Biochemist: The target is an anti-sigma factor antagonist from an unclassified Ignavibacteriales bacterium, possibly a single domain of it, and the binder is a 94-residue minibinder.

Target sequence: MKFSSENREGMTIENVHLARATYNCAEEFKEILNKNITKNNFNFIVNLEECKYMDSTFLGALVSISKKLKELGGSLKIANLHSEALILFEITGMMRIFEVYKNVDEAVANFTNSVEK

Starting design: SLLKIVLKILRELSEEAIDLIEDSDDVDDDDIDELFRFLQILFDILIYLLRSFSSDSGSDDDDEDEVEEILGEVNSVESEFRKAMKEIKKRLRR

The predicted pose of the binder on its target:
């Protein structure tokens, strides 16, 4: 299983079970996320705990999804960014686009705090 | 150094892509995909250079030829990226 989805506290968590997230799976990932967008579910966390490497094409897919979610009033958060994938984000300046959290629990906590206030 | 040059160009082009994407509602997935394919080429070159620094093979007879070849590729990718940016901006004005 390349990807899995779960719901927590009004967010959809998309787990990337690939050590290398590349162009080969970018369209499949976009299709999965788009399918999970509903009227009440446009806040997503992409969990990269297992992902050591990401190519720029997959990163572009994340940018595209983030832009779409923002248009819907939602968000795309990144959790567990590490290894060469972290280097790609830092070099390209993607920290300007994405909220990056140490882990999924922190990303969920940030969302629930902002909704309650 | 060659590594520094590639890093600087990659950063500059990615920042330009980010600015375009954030400044325009009309940039679509195909536009983003096209720009990021060029960034991938630069990223691959950067990773190659970083791995070369982790080995003792940095004093080959062809080092000057390799540097010139890599710079040529980097400049070509930058030129193609800027051409793509120009075409996207042209379409967005329509």
């Amino acid at each position: 299983m390349k990807f899995s989805s779960e719901n927590r506290e009004g967010m959809t968590i998309e787990n990337v079970h690939l050590a290398r997230a590349t162009y080969n799976c970018a369209e499949e990932f976009k299709e999965i996320l788009n399918k999970n967008i509903t009227k009440n579910n446009f806040n997503f966390i992409v969990n990269l705990e297992e992902c050591k490497y990401m190519d720029s094409t997959f990163l572009g897919a994340l940018v595209s999804i983030s832009k779409k979610l923002k248009e819907l009033g939602g968000s795309l958060k990144i959790a567990n960014l590490h290894s060469e994938a972290l280097i790609l984000f830092e070099i390209t300046g993607m920290m300007r686009i994405f909220e990056v959290y140490k882990n999924v629990d922190e990303a969920v906590a940030n969302f629930t705090n902002s909704v309650e206030k | 150094s060659l590594l520094k040059i590639v890093l600087k160009i990659l950063r500059e082009l990615s920042e330009e892509a980010i600015d375009l994407i954030e400044d325009s509602d009309d940039v679509d997935d195909d536009d983003i995909d096209e720009l990021f394919r060029f960034l991938q080429i630069l990223f691959d070159i950067l990773i190659y250079l970083l791995r070369s620094f982790s080995s003792d093979s940095g004093s080959d007879d062809d080092d000057e030829d390799e540097v010139e070849e890599i710079l040529g590729e980097v400049n070509s990718v930058e030129s193609e990226f800027r051409k793509a940016m120009k075409e996207i901006k042209k379409r967005l004005r329509r």

How does the binder sit?

Structural biologist: Two of its helices lie against a mostly helical face of the target. From the first, L7 and L10 meet target I91, S14 hydrogen-bonds to the backbone of target T92, I18 rests on target G93, M94 and I97, and E15 and D19 pair with target R96. From the second, I32 and F36 cover the helix around target G60, Q40 hydrogen-bonds to target Y53 and S56, and D29 and R51 pair with target K30 and E84, respectively. All structures here are models, and every effect on binding comes from a calculation on the interface, not from an experiment.

Biochemist: The starting design is the running best for now. What does the binder mutation F36W do?

Structural biologist: It is predicted to weaken binding. Tryptophan touches the same target residues as phenylalanine, S56, L59, G60 and M94, but binder I21 loses its backbone hydrogen bond to target K67. The larger ring may nudge the binder out of place without reaching anything new.

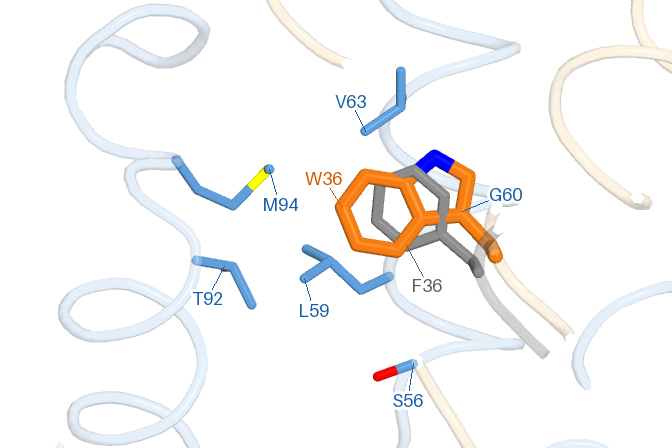
F36W near target S56, L59, G60 and M94, with the old side chain gray, the new one orange and target residues blue. Dashes in these pictures mark polar contacts in a single prediction; the text counts only contacts that most of the models share.

Biochemist: What about D29I, in the second helix?

Structural biologist: This mutation is also predicted to weaken binding. Aspartate has a salt bridge to target K30 and a hydrogen bond to target S64, whereas isoleucine only grazes K30. Binder Q40 also loses a hydrogen bond to target S56. A hydrocarbon side chain seems poorly suited to these polar neighbours.

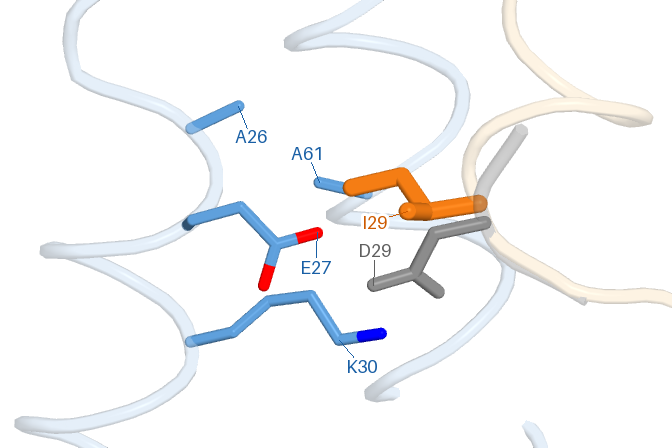
D29I near target E27 and K30, with the old binder overlaid on the new pose.

Biochemist: And S14E/F36S, one mutation in each helix?

Structural biologist: The pair is predicted to weaken binding greatly. The model cannot place this binder reliably, so the new contacts are unknown. The serine that bonds to the backbone of target T92 and the ring that covers target L59 and M94 are replaced together, and their effects cannot be separated.

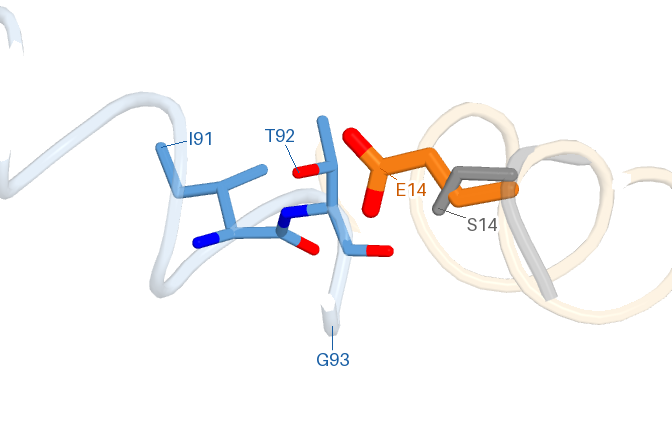
S14E near target I91, T92 and G93, with the variant overlaid on the earlier design's pose.

Biochemist: How does R11H fare?

Structural biologist: Predicted binding is essentially unchanged. Arginine only brushes target I91, while histidine hydrogen-bonds to its backbone. A bond that may simply replace one to water need not bring a gain. The starting design remains the running best.

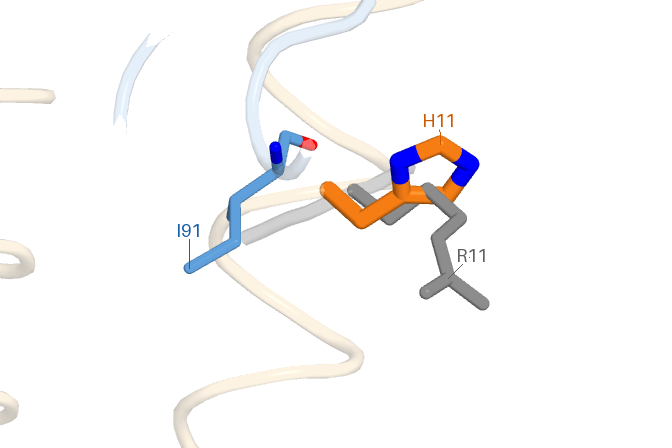
R11H beside target I91.

Biochemist: What happens with F36E?

Structural biologist: The model predicts weaker binding. Glutamate gives up the ring's contacts and just skims target S64, and the binder shifts. Binder I32 and F43 find additional partners, but L7 and L10 leave target I91, and S24 loses its backbone bond to target K67. A carboxylate is probably a poor match for the largely nonpolar patch under the ring.

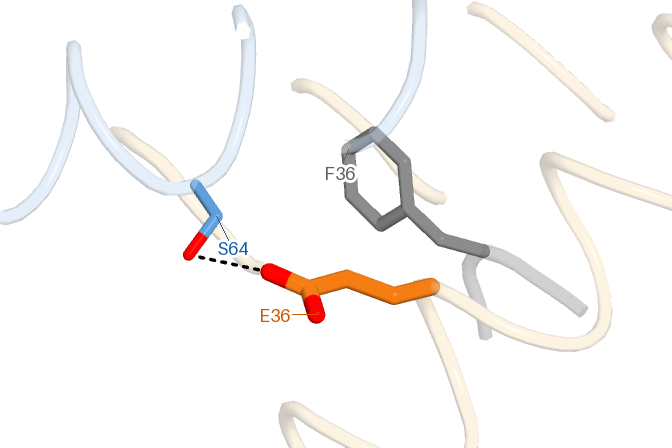
F36E near target S64, with the old binder overlaid on the new pose.

Biochemist: And L7A, early in the first helix?

Structural biologist: It is predicted to strengthen binding, and becomes the running best. Both leucine and alanine touch target I91, so that contact does not explain the gain. The smaller side chain may let the helix settle differently: in this design, binder R11 hydrogen-bonds to the backbone of target E90 and lies along target T92 and G93.

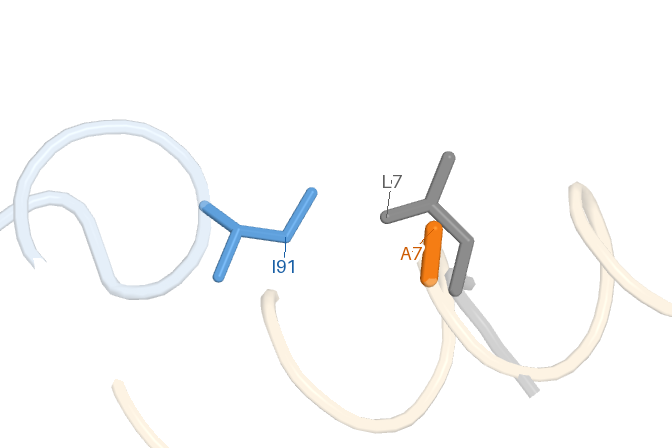
L7A beside target I91.

Biochemist: With A7 in place, what does R11K/D44N do?

Structural biologist: Together they are predicted to weaken binding. Lysine keeps the charge but loses arginine's contacts with target E90, T92 and G93, retaining only a faint touch on target I91. Binder position 44 hardly reaches target Y53 either way. The visible loss is at position 11, though the round does not isolate it.

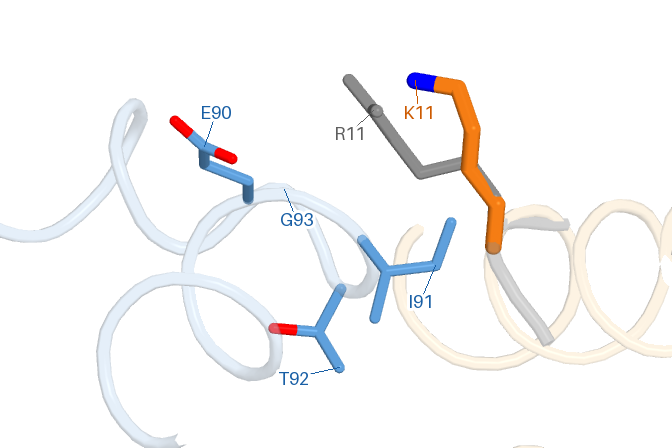
R11K near target E90, I91, T92 and G93.

Biochemist: What about E22D?

Structural biologist: It makes no appreciable difference to predicted binding, and is not kept. Glutamate is only marginally in contact with target R96 and I97, and the shorter aspartate with I97 alone. Binder R11 comes off target T92, apparently at little cost.

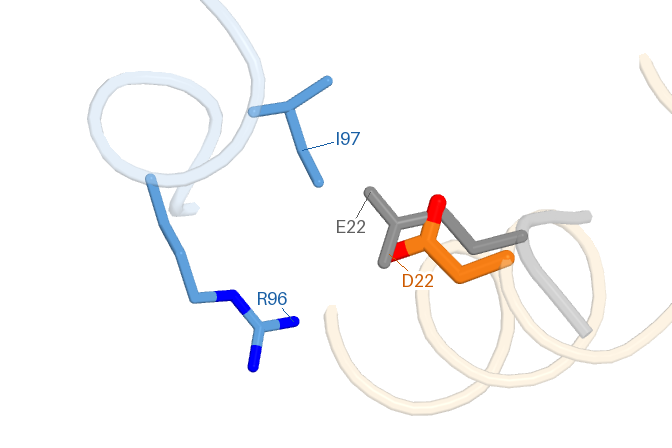
E22D near target R96 and I97.

Biochemist: And S24D, in the loop between the helices?

Structural biologist: Predicted binding again holds level, so serine stays. Either residue hydrogen-bonds to target K67 through its own backbone, which probably explains why the side chain matters little.

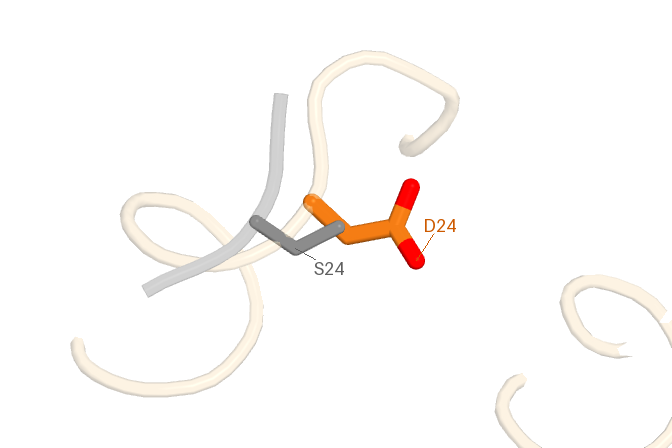
S24D, with no target residue near enough to be drawn.

Biochemist: What comes of L10A/I18Q?

Structural biologist: This combination is predicted to weaken binding. Alanine loses leucine's contact with target I91. Glutamine bonds to the backbone of target G93 and lies against target R96 and I97, but gives up isoleucine's contact with target M94. Other contacts are reshuffled across both helices. Lost hydrophobic packing is a plausible cause, and either mutation could contribute.

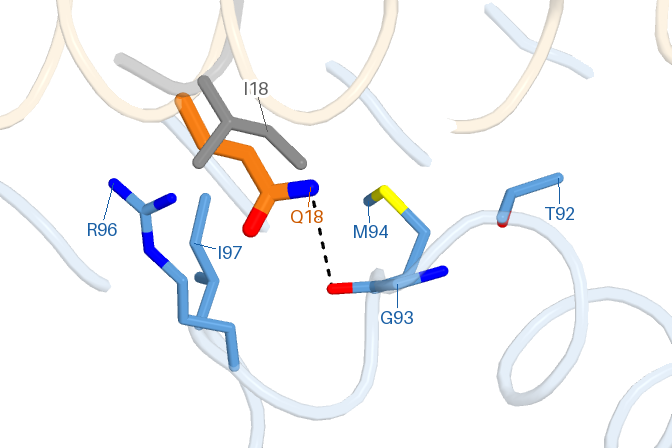
I18Q near target G93, M94, R96 and I97.

Biochemist: And I18L alone?

Structural biologist: I18L is predicted to strengthen binding, and joins L7A in the running best. Leucine keeps isoleucine's contacts with target M94 and I97 and adds target V63 and R96. The two side chains are isomers, so shape is the likely reason: leucine branches farther from the backbone and seems to fill this patch more fully.

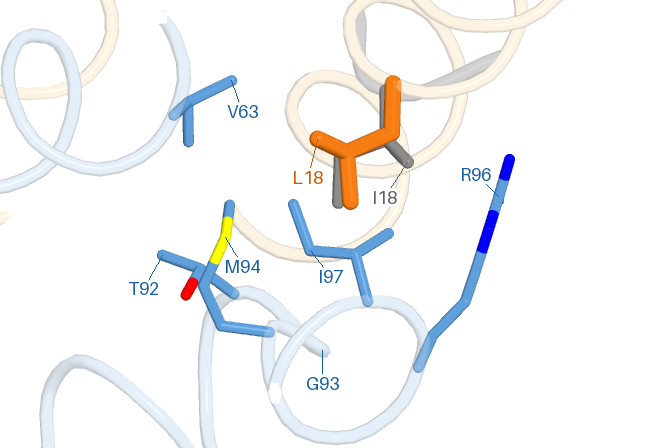
I18L among target V63, M94, R96 and I97.

Biochemist: How does R11Q/E22L compare with that?

Structural biologist: The prediction is weaker binding. Glutamine loses arginine's hold on target E90, T92 and G93. Binder E22, which in the running best now forms a salt bridge with target R96, trades it for a leucine contact with target I97, and binder L18 slips off R96. Both mutations remove a polar interaction, so the cause is ambiguous.

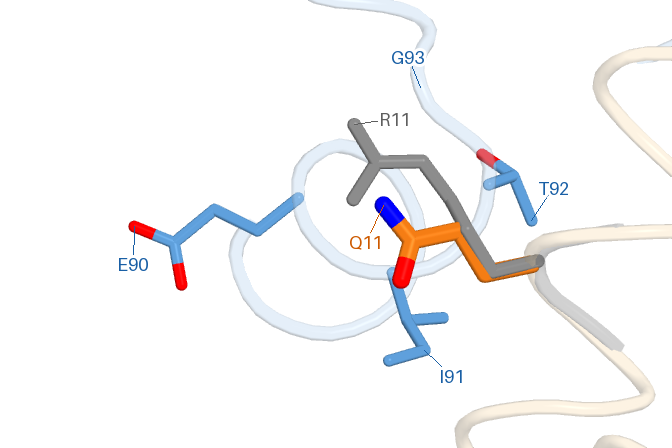
R11Q near target E90, I91, T92 and G93.

Biochemist: What about E22A/D33R?

Structural biologist: Predicted binding stays about where it was, and neither is kept. Alanine loses the salt bridge to target R96, and binder L18 loses its contact there too. Arginine turns an acid close to target E27 into a salt-bridge partner, but is itself near the positive target K30. Gains and losses may cancel, or each may be small.

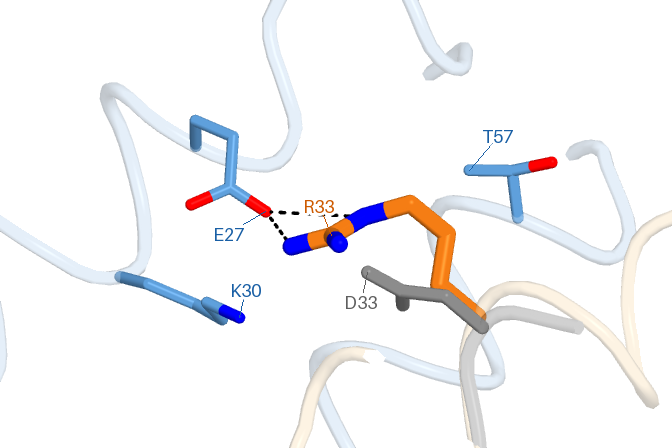
D33R near target E27, K30 and T57.

Biochemist: And R11F/S14H, a turn apart in the first helix?

Structural biologist: They are predicted to weaken binding sharply. Phenylalanine touches target I91 and G93 but cannot make arginine's bond to target E90. Histidine bonds to target S56 in place of the backbone of target T92, and binder L10 loses target I91 and T92. New polar contacts from the second helix evidently do not compensate. The bulkier pair may disturb a close fit, though neither can be singled out.

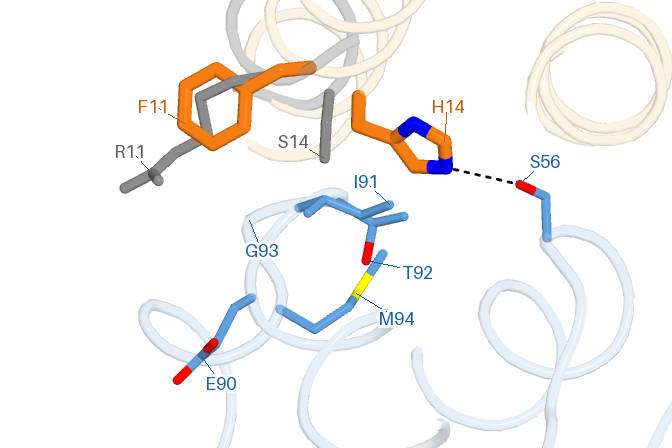
R11F/S14H near target S56, E90, I91, T92, G93 and M94.

Biochemist: What does I32M do?

Structural biologist: It is expected to weaken binding. Isoleucine rests on target G60 and S64. Methionine keeps S64 but exchanges G60 for target V63, and binder L18 loses target R96. Glycine leaves a shallow hollow on a helix, which a compact, branched side chain may cover better than a flexible one.

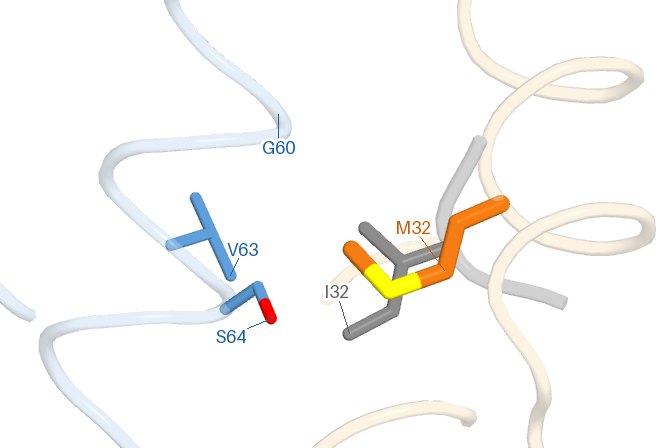
I32M near target G60, V63 and S64.

Biochemist: And D29S?

Structural biologist: It is neutral for predicted binding, so aspartate stays. Serine loses the bond to target S64 but hydrogen-bonds to target K30, and binder D33 takes up a salt bridge with that lysine. Set beside D29I, this suggests that polarity matters more than charge at this position.

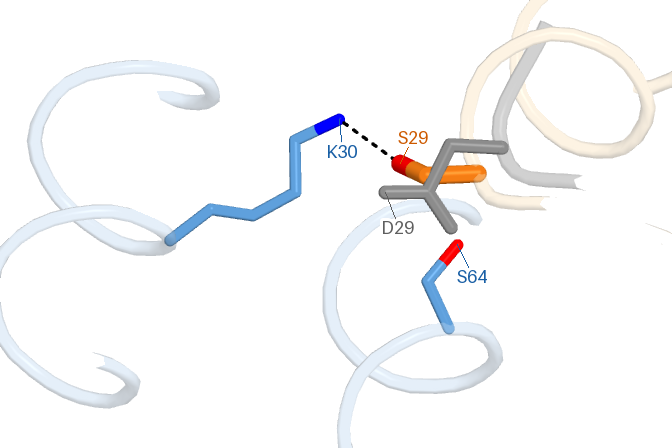
D29S near target K30 and S64.

Biochemist: What is the effect of Q40L?

Structural biologist: This single mutation is predicted to weaken binding severely. Glutamine hydrogen-bonds to target Y53 and to both the side chain and backbone of target S56, while lying against target D55. Leucine merely touches S56. Its size is similar, but without the amide it probably leaves those polar groups covered and unpartnered.

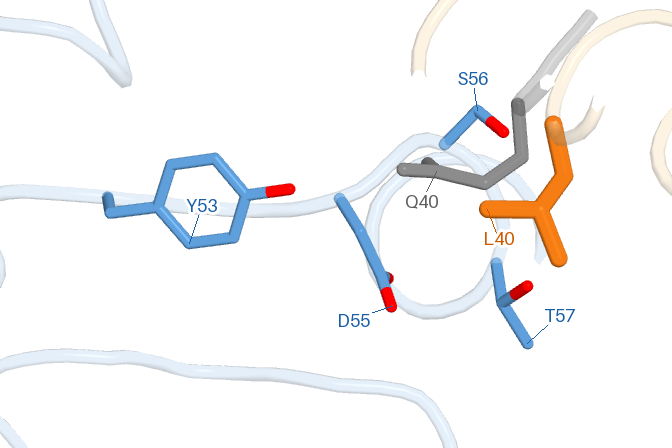
Q40L near target Y53, D55, S56 and T57.

Biochemist: And L46Y/I47M, farther along the second helix?

Structural biologist: The pair is predicted to strengthen binding, and both enter the running best. Tyrosine keeps leucine's contact with target I91. Methionine lies against target E84 and I87, where isoleucine scarcely reached E84, and binder F43 now meets I91 too. Broader packing along this target helix is the likely reason, but the credit belongs to the pair.

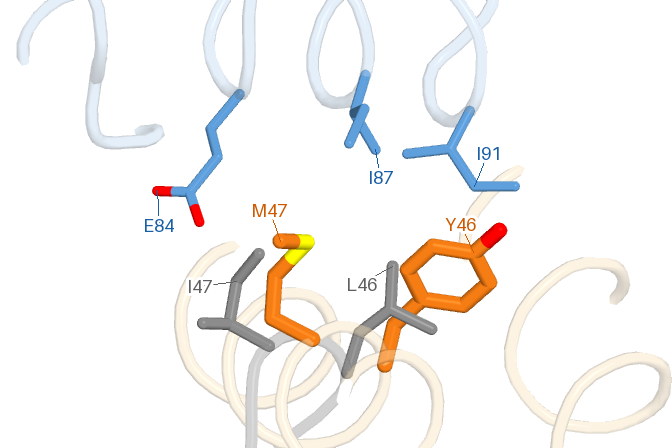
L46Y/I47M near target E84, I87 and I91.

Biochemist: What does F36R do on that background?

Structural biologist: It is predicted to weaken binding by a large margin. Arginine touches target S56 and T57 but abandons target L59, G60, V63 and M94. Binder S14 loses its bond to target T92, and binder L18 and D19 lose target R96. As with glutamate, a charged side chain seems unable to stand in for the ring, and the disruption reaches the other helix.

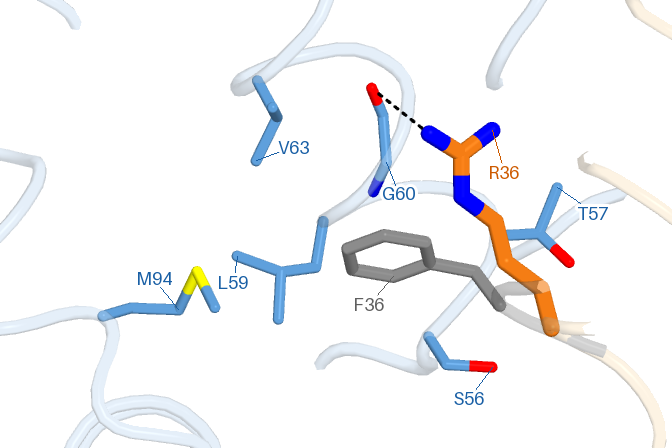
F36R near target S56, T57, L59, G60, V63 and M94.

Biochemist: Which design comes out best overall?

Structural biologist: The one carrying L7A/I18L/L46Y/I47M. It is predicted to bind far more strongly than the starting design, and its interface is modelled with confidence.

Final design: SLLKIVAKILRELSEEALDLIEDSDDVDDDDIDELFRFLQILFDIYMYLLRSFSSDSGSDDDDEDEVEEILGEVNSVESEFRKAMKEIKKRLRR

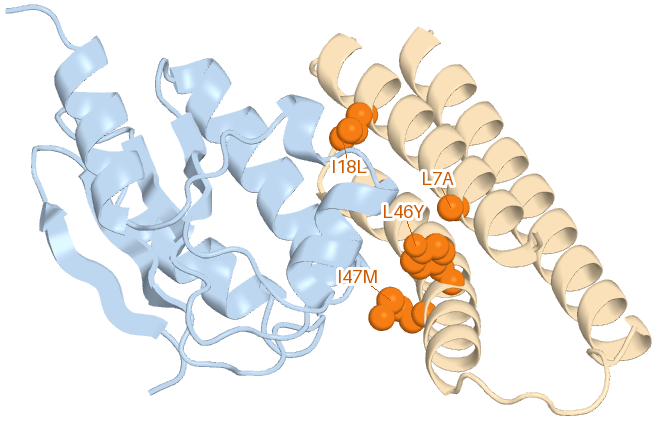
The whole final complex, with the target pale blue, the binder pale orange and side chains that differ from the start as orange spheres.

Biochemist: So what does this target want from a binder?

Structural biologist: The predictions favor well-fitted hydrophobic side chains around a few precise polar contacts. Binder position 36 needs phenylalanine over target L59, G60, V63 and M94, and position 40 needs glutamine's hydrogen bonds to target Y53 and S56. Leucine is favored at 18, beside target M94 and I97, and isoleucine at 32, over target G60. Around target I87 and I91, the models prefer a small residue at binder position 7 and the combination of Y46 and M47.

Binder L10, R11 and S14 are worth keeping against target I91 to G93, although the evidence comes from paired mutations, and histidine is tolerated at 11 in the starting design. Position 29 should stay polar beside target K30, while 22 and 24 accept the modest changes tried. The predictions argue against a charge or a larger ring at 36, a nonpolar residue at 29 or 40, methionine at 32, and rings at 11 and 14 together.